Reading a Nanobody Interface, One Swap at a Time

The target is a WGR domain-containing protein from Methylococcaceae, possibly shown here as just one domain of a longer chain.

Target sequence: MLTPVAYLEARDPARNIHRAYSIAYGQDLFGNWIVETTYGRIGAKGRTIVTIVGNEDEALKYVQKSLKRRQTAPKRIGVGYENRQS

The site combines a helix face, running from Glu56 through Leu60, Val63, Gln64 and Leu67 to Gln71, with strand residues Leu2 to Leu8, Tyr25, Gln27 and Trp33. Met1, Asn83 and Gln85 lie in nearby loops. Much of this surface is greasy, but Glu56 and its neighbor Asp57 add negative charge.

The binder is a nanobody, a single antibody domain that grips mainly with three variable loops, CDR1 to CDR3. Its residues are numbered straight along the chain shown.

Starting binder: DVQLVESGGGLVQAGGSLGLSCAASGTSAKALSWGWYRQAPGKQREMVATSPLLLSPNYADSAKGRFTISRDNAKNTVYLQMNSLKPEDTAVYYCNYRILSSALTIYDYWGQGTQVTVSS

Modelled complex:
């Protein structure tokens, strides 16, 4: 079970950009602290990456780093991510 | 500008019980986690208990079975019920409140700390 942190979308229909990004943290079935990120096209399953970290504090630091990277997207793809769900 | 108001610390005999509370004010931002941490002299601050959003609480091994973290969402308050206290539980206890801001930044807020002293 994971704590959802953010769900973000980046949309530019003229260039067919329909990207979704979500990030959550918590513990897996073995008690490991993890950060789970999912990205892909809005409405699709996407790709999920799981990162194992040492504790809750490290999970939240990883989450913060990942969210900061999404905030630089406008320079890379010409459109920013917007938070759609908490 | 979240403000945290802690209460409940004090002196208690070994085997006794003590309840801590911490109330947050000044925001309706999404809470990611509440926590209680402690620091004994000469030691690093350590996690005692956390209550992540939508998850079961986590406890340090030293607290399992004796301490219970809980929250009252209507009062925006977190509690730590400490039972079967031991001298090694003596420390300053800190409330922690973590939020995600609208700018997608995670902020930690800490209380001033409250002293818990367990005499043998």
């Amino acid at each position: 079970m994971l704590t959802p942190v953010a769900y973000l979308e980046a949309r530019d229909p003229a260039r067919n950009i329909h990207r979704a990004y979500s990030i959550a943290y918590g513990q897996d079935l073995f008690g490991n602290w993890i950060v789970e990120t999912t990205y892909g096209r809005i409405g699709a399953k996407g790709r999920t990456i799981v990162t194992i970290v040492g504790n809750e504090d490290e999970a939240l630091k990883y989450v913060q780093k990942s969210l900061k990277r999404r905030q630089t997207a406008p320079k890379r793809i010409g459109v920013g991510y917007e938070n759609r769900q908490s | 500008d979240v403000q945290l108001v802690e209460s409940g610390g004090g002196l208690v005999q070994a085997g006794g019980s003590l309840g801590l509370s911490c109330a947050a004010s000044g925001t309706s931002a999404k809470a990611l986690s509440w926590g209680w941490y402690r620091q004994a002299p000469g030691k690093q601050r350590e996690m005692v208990a956390t209550s992540p959003l939508l998850l079961s609480p986590n406890y340090a091994d030293s607290a399992k079975g004796r301490f219970t973290i809980s929250r009252d969402n209507a009062k925006n308050t977190v509690y730590l019920q400490m039972n079967s206290l031991k001298p090694e539980d003596t420390a300053v206890y800190y409330c922690n409140y973590r939020i995600l801001s609208s700018a997608l930044t995670i902020y930690d807020y800490w209380g001033q700390g409250t002293q818990v002293t367990v005499s043998s």

All the structures and outcomes below are computed, not measured, and nobody knows whether any of these designs really binds. Each mutant is compared with the current lead, which at first is the starting binder.

What happens with Thr50→Asn + Leu104→Gln? In the current lead, CDR2's Thr50 hydrogen-bonds to target Glu56 and rests against it, while CDR3's Leu104 sits against target Leu8 and Asn83. Predicted affinity is far lower, so the lead stays. The model finds no trustworthy placement for this mutant, so there are no new contacts to read. Polar Gln probably suits greasy Leu8 less well than Leu does, but the pair doesn't show which swap does the harm.

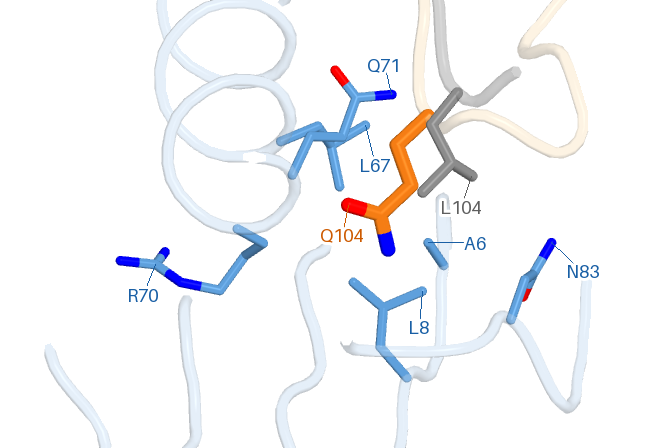
Leu104→Gln laid onto the earlier design's pose, with the old side chain gray, the new one orange, and target residues including Leu8, Leu67 and Asn83 blue. The close-ups each come from a single predicted structure, whose polar contacts are dashed; the description keeps to bonds found in a majority of the models.

Can CDR3 take Ile106→Met? Ile106 lies against target Leu60, Val63 and Gln64, and its backbone hydrogen-bonds to Gln64. Predicted affinity is lower, and the lead is kept. Again the model offers no reliable pose. Met is greasy too, so greasiness alone may not be enough here; side-chain shape may also count.

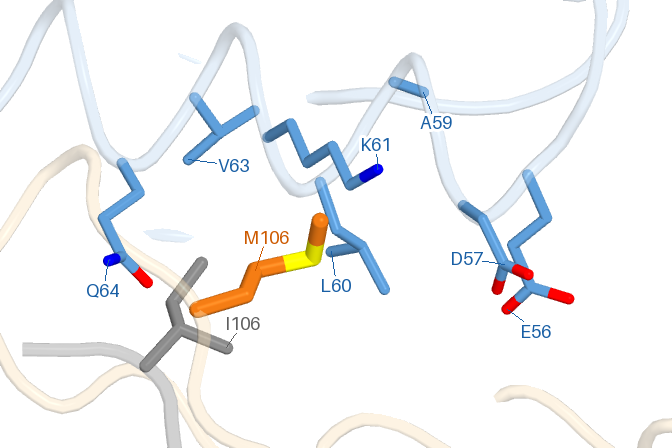
Ile106→Met laid onto the earlier design's pose, near target Leu60, Val63 and Gln64.

What if the same position turns small and polar while a nearby charge is softened, as in Arg98→His + Ile106→Ser? Arg98, also in CDR3, forms a salt bridge with target Asp57 and lies along Leu60; Ile106 has the contacts just described. Predicted affinity is about the same, so the lead stays. The binder now sits differently: Ser106 rests on target Tyr7, and His98 only grazes that residue. Because the pose has changed, this result says little about either side chain in the original arrangement.

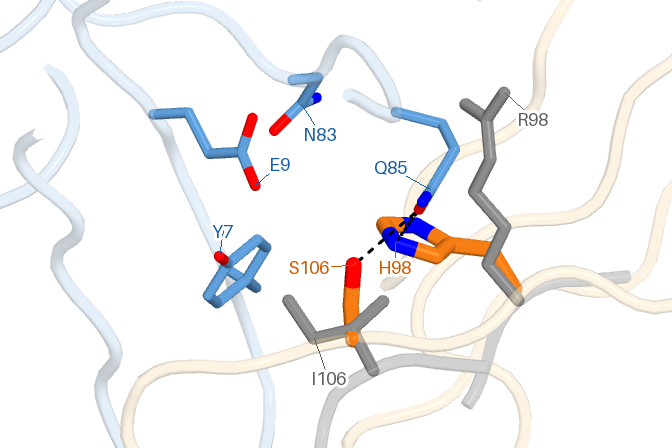
Arg98→His and Ile106→Ser in the new pose, with the old binder laid onto it, near target Tyr7, Glu9, Asn83 and Gln85.

How does CDR2 respond to Leu54→Lys? Leu54 lies against target Pro4. Predicted affinity is higher, and this mutant becomes the current lead. Lys54 still lies against Pro4, and Leu104 gains a backbone hydrogen bond to Gln64. In exchange, Lys30's bond to the Pro4 backbone and Leu32's backbone bond to Tyr25 are lost. The contacts don't clearly explain the gain, though a long, charged chain may simply be more comfortable near water than Leu.

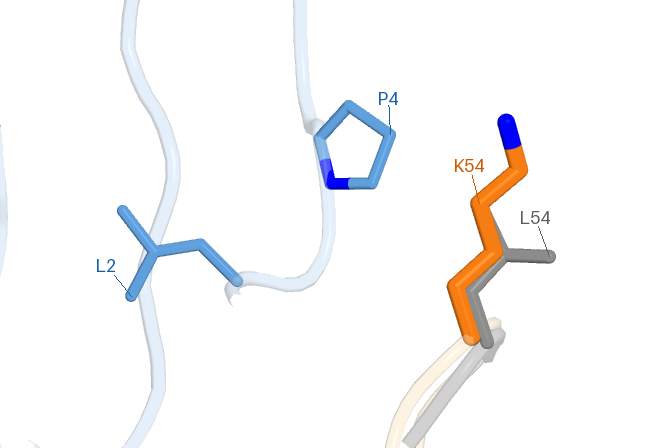
Leu54→Lys, near target Leu2 and Pro4.

Does Leu32→Ile + Ile106→Thr work on this new lead? CDR1's Leu32 sits against target Val5, and Ile106 still covers Leu60, Val63 and Gln64. Predicted affinity is far lower, and the lead is unchanged. No dependable pose emerges. Thr is smaller and more polar than Ile, so it may cover the greasy helix less well, but the two swaps can't be separated.

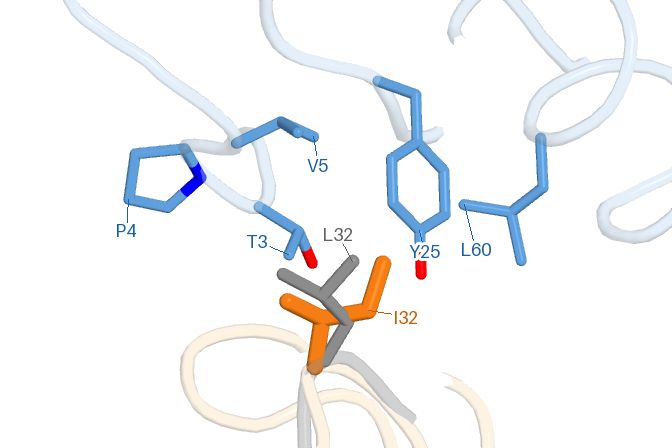
Leu32→Ile laid onto the earlier design's pose, near target Pro4, Val5, Tyr25 and Leu60.

Would a positive charge in CDR1 help, with Ser33→Arg? Ser33 hydrogen-bonds to target Glu56. Predicted affinity is lower, so the lead stays. Arg33 does form a salt bridge with Glu56, and Arg98 now forms one there too. However, Tyr37 loses its bond to Asp57, Thr50 its bond to Glu56, and Leu53 its backbone bond to Thr3. The much larger Arg probably crowds its neighbors, so one new attraction costs several older contacts.

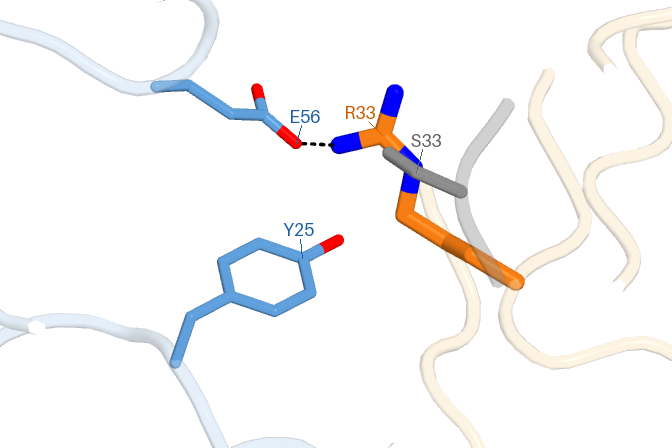
Ser33→Arg, near target Tyr25 and Glu56.

What about Pro52→Met in CDR2? Pro52 rests against target Glu56. Predicted affinity is far lower, and the lead holds. The model can't place this mutant with any confidence. Pro is rigid and Met is flexible, so the loop may lose a shape it needs, though no contacts are available to confirm that.

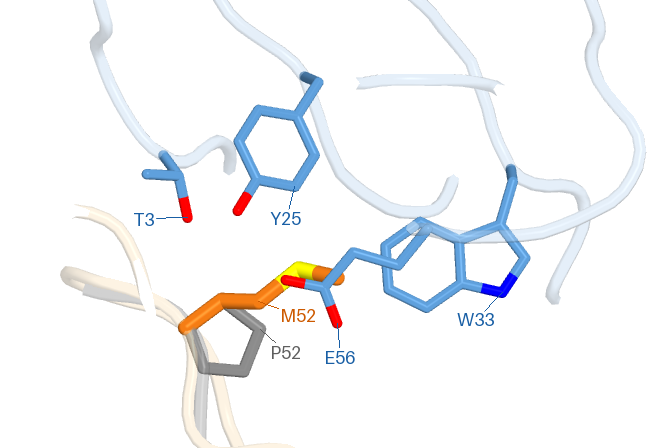
Pro52→Met laid onto the earlier design's pose, near target Thr3, Tyr25, Trp33 and Glu56.

Can the new Lys be trimmed away while the CDR3 charge is kept, as in Lys54→Gly + Arg98→Lys? Lys54 lies against Pro4; Arg98 pairs with Asp57 and lies along Leu60. Predicted affinity is lower, and the lead stays. Lys98 keeps both of Arg98's contacts, while Gly54 has only a glancing touch with Met1. Leu32 regains its backbone bond to Tyr25 but leaves Val5, Leu104 loses its backbone bond to Gln64, and Ile106 no longer rests on Gln64. Gly has no side chain to reach Pro4, which may be part of the loss.

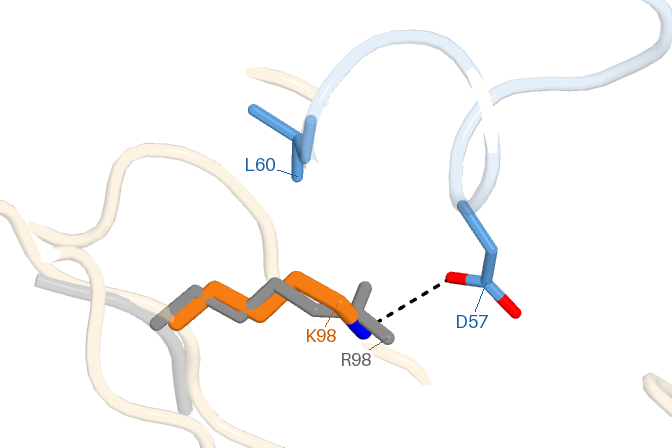
Arg98→Lys, near target Asp57 and Leu60.

What if position 50 turns greasy and position 104 polar, with Thr50→Leu + Leu104→Asn? Thr50 bonds to Glu56 and rests against it; Leu104 touches Leu8 and Asn83 and has its backbone bond to Gln64. Predicted affinity is far lower, so nothing is carried forward. No firm pose is found. Leu50 can't hydrogen-bond to Glu56 through its side chain, and Asn104 is a poor match for Leu8, so either swap could be to blame.

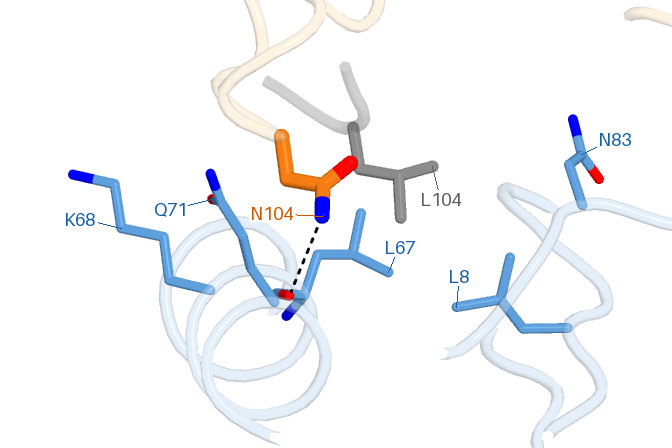
Leu104→Asn, near target Leu8, Leu67, Lys68, Gln71 and Asn83.

Is there room for rings around target Val5, with Leu32→Tyr + Leu100→Trp? In the current lead, both leucines sit against Val5, one from CDR1 and the other from CDR3. Predicted affinity is far lower, and the lead remains. The model reaches no settled pose. Two much bulkier side chains may not fit around one Val, but the pair leaves open which ring costs more.

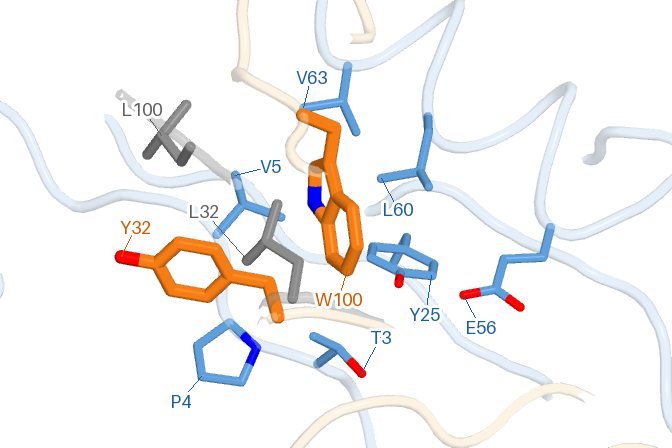
Leu32→Tyr and Leu100→Trp laid onto the earlier design's pose, near target Pro4, Val5, Tyr25, Leu60 and Val63.

Can CDR3 take two polar residues at once, Leu104→Thr + Ile106→Gln? Leu104 covers Leu8 and Asn83, Ile106 covers Leu60, Val63 and Gln64, and each has a backbone bond to Gln64. Predicted affinity is far lower, and the lead is kept. Once more, the pose is too uncertain to interpret. Losing greasy surface at two neighboring points is a likely reason, with the blame still shared.

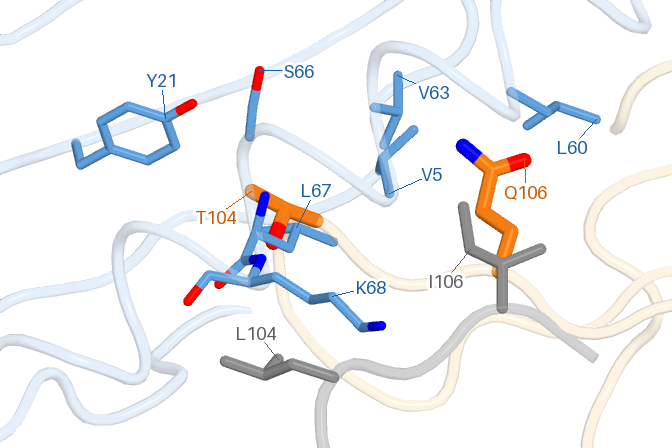
Leu104→Thr and Ile106→Gln laid onto the earlier design's pose, near target Val5, Leu60, Val63 and Leu67.

What do two milder changes do, Ser33→Thr + Arg98→Lys? Ser33 bonds to Glu56; Arg98 pairs with Asp57 and touches Leu60. Predicted affinity is about the same, so the lead stays. Thr33 keeps the bond to Glu56 and also rests against it. Lys98 keeps Leu60 but loses the salt bridge. The gain at one position may offset the loss at the other.

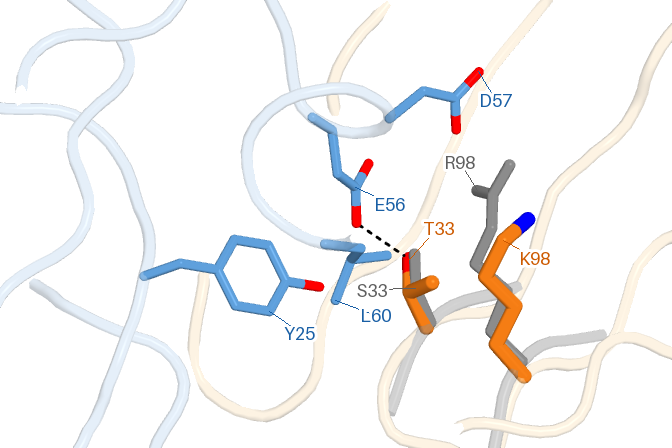
Ser33→Thr and Arg98→Lys, near target Tyr25, Glu56, Asp57 and Leu60.

How does CDR2 handle Pro52→Asp + Leu55→Val? Pro52 rests on Glu56, and Leu55 lies across target Met1, Leu2 and Thr3. Predicted affinity is far lower, with no change of lead. The mutant has no convincing pose. Asp beside Glu56 would put two negative charges close together, a likely problem, but Val55's share is unknown.

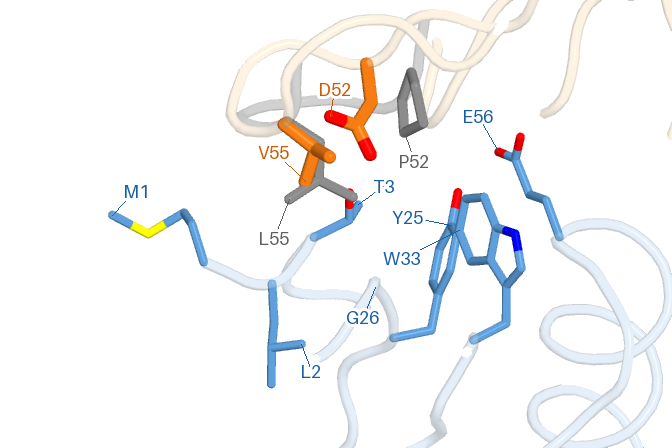
Pro52→Asp and Leu55→Val laid onto the earlier design's pose, near target Met1, Leu2, Thr3, Trp33 and Glu56.

Does it matter which positive residue sits at 54, or whether position 103 has a side chain at all? The mutant is Lys54→Arg + Ala103→Gly. Lys54 lies against Pro4, and CDR3's Ala103 makes a backbone hydrogen bond to target Gln71. Predicted affinity is about the same, and the lead stays. Arg54 still rests on Pro4, and Gly103 keeps the bond to Gln71. That fits the chemistry: Arg is also long and positive, and a backbone bond doesn't need Ala's side chain.

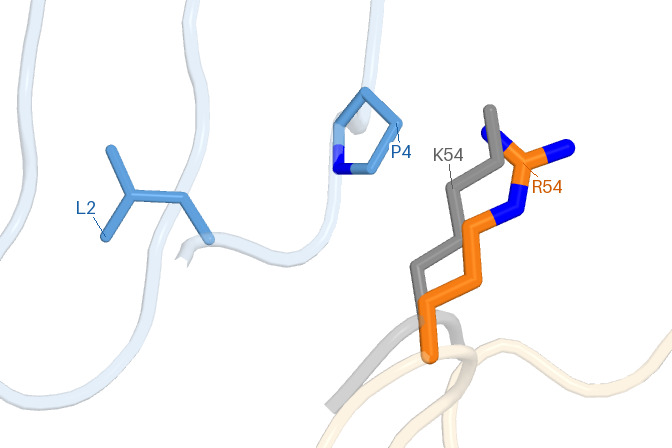
Lys54→Arg, near target Leu2 and Pro4.

What follows from Leu55→Gly + Thr105→Ile? Leu55 covers Met1, Leu2 and Thr3, while CDR3's Thr105 makes only slight contact with Gln64. Predicted affinity is far higher, and this mutant becomes the current lead. Gly55 has no steady contact with the target, and Ile105 touches Gln64 as lightly as Thr did. The binder has shifted: Tyr37 now bonds to Glu56 and rests against it, and Met47 meets Trp33. Ser33 and Thr50 lose their bonds to Glu56, and Tyr37 gives up Asp57. A smaller residue at 55 may allow the shift, but the swaps were never tested apart.

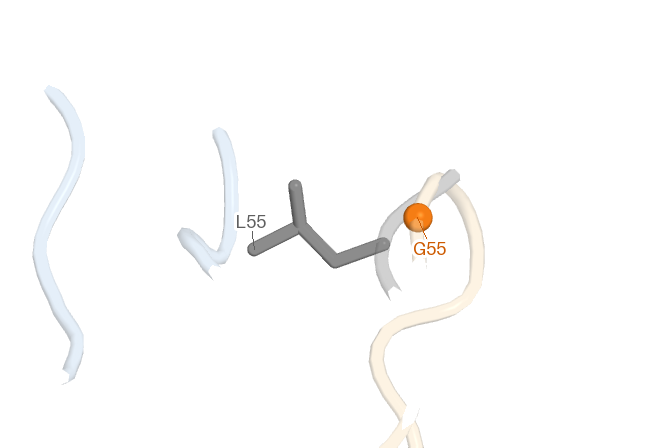
Leu55→Gly in the new pose, with the old binder laid onto it and no target residue close enough to be drawn.

Does position 104 accept Leu104→Gln by itself in this shifted lead? Leu104 now rests among Leu8, Leu67 and Gln71, with its backbone bond to Gln64. Predicted affinity is far lower, so the lead stays. Gln104 touches Leu8 and Asn83 but loses the backbone bond. The pose shifts too: Tyr37 leaves Glu56 for Asp57, Met47 leaves Trp33, and Ser33 regains Glu56. This time the swap stands alone, and a polar side chain in a greasy spot is the likely cause.

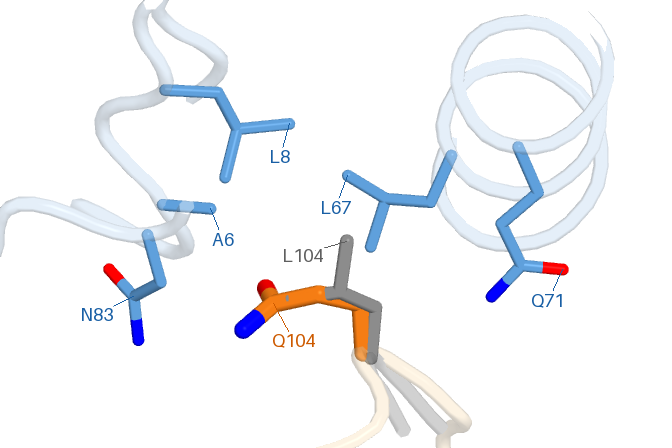
Leu104→Gln, near target Ala6, Leu8, Leu67, Gln71 and Asn83.

How exacting is position 106 about shape, with Ile106→Leu? Ile106 lies on Leu60 and Val63, with a backbone bond to Gln64. Predicted affinity is far lower, and the lead is retained. Leu106 touches Leu60 and Gln64, but the contact with Val63 and the backbone bond are gone. The pose moves, Leu32 leaves Val5 and Tyr37 leaves Glu56. Ile and Leu are equally large and similarly greasy, so the difference probably lies in where the side chain branches.

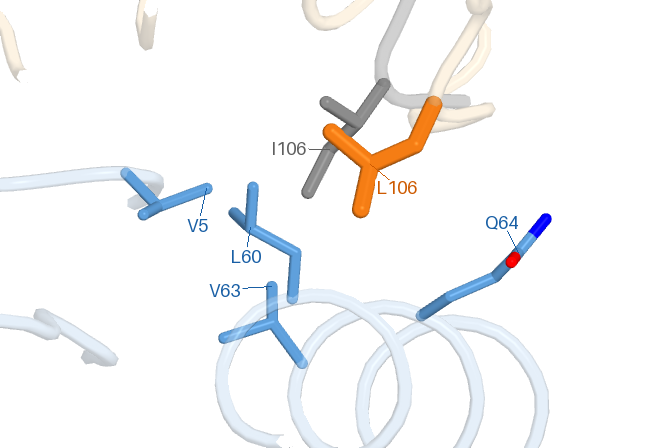
Ile106→Leu, near target Val5, Leu60, Val63 and Gln64.

Finally, can CDR1 meet target Val5 through a polar side chain, with Leu32→Gln? Leu32 rests against Val5. Predicted affinity is far lower, and the lead doesn't change. The model finds no believable pose. Gln is about as long as Leu but polar, a poor partner for Val5.

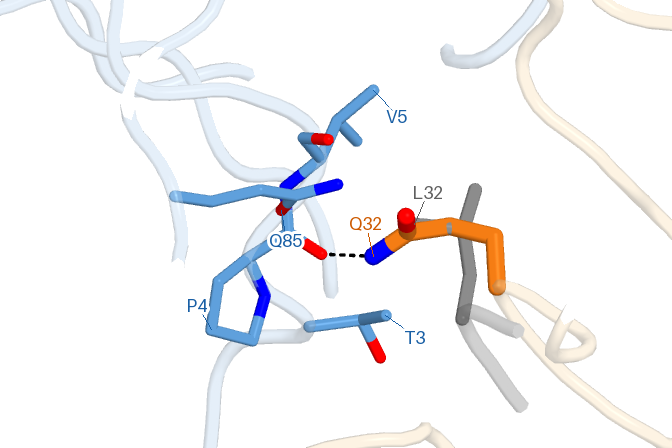
Leu32→Gln, near target Thr3, Pro4, Val5 and Gln85.

The best design overall is therefore the Leu55→Gly + Thr105→Ile mutant, which also carries the earlier Leu54→Lys. Its predicted affinity is far higher than the starting binder's, though the model is only moderately sure of the interface.

Final binder: DVQLVESGGGLVQAGGSLGLSCAASGTSAKALSWGWYRQAPGKQREMVATSPLKGSPNYADSAKGRFTISRDNAKNTVYLQMNSLKPEDTAVYYCNYRILSSALIIYDYWGQGTQVTVSS

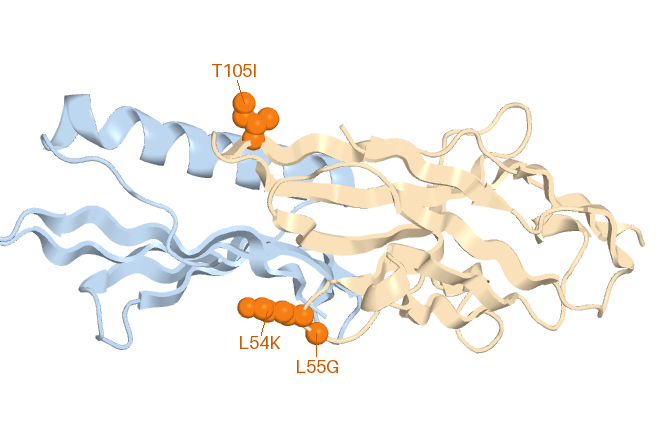
The whole final complex, with the target pale blue, the binder pale orange, and the side chains that differ from the start shown as orange spheres.

What does this target want from a binder? The predictions favor a greasy core made by CDR1 and CDR3. Keep Leu at 104, against Leu8 and Leu67: every polar replacement comes with a large predicted loss, and Gln does so alone. Keep Ile at 106, over Leu60 and Val63, since even Met and Leu lower predicted affinity on their own. Ser106 breaks even, but only alongside His98 and in a different pose. Keep Leu at 32, facing Val5; Gln alone is predicted to be far worse, while Ile and Tyr were tried only with other swaps.

Around that core, the predictions favor Pro at 52 and a long, positive side chain at 54, where Lys improves on Leu and Arg looks equivalent. Position 98 suits a positive residue that can reach the acidic Glu56 and Asp57 and still touch Leu60. Position 33 seems to prefer something small that can hydrogen-bond, as Ser and Thr can; Arg is too much. At 103, a small residue is enough, because the backbone makes the contact.

Some questions stay open. Gly55 and Ile105 arrived together, so neither can claim the gain, and position 50 was never tested apart from 104. The general cautions are to avoid polar side chains in the greasy core, extra bulk beside Glu56, and negative charge near that same residue. One more habit is worth keeping: look at the whole pose, because a swap that adds a contact can still cost more elsewhere.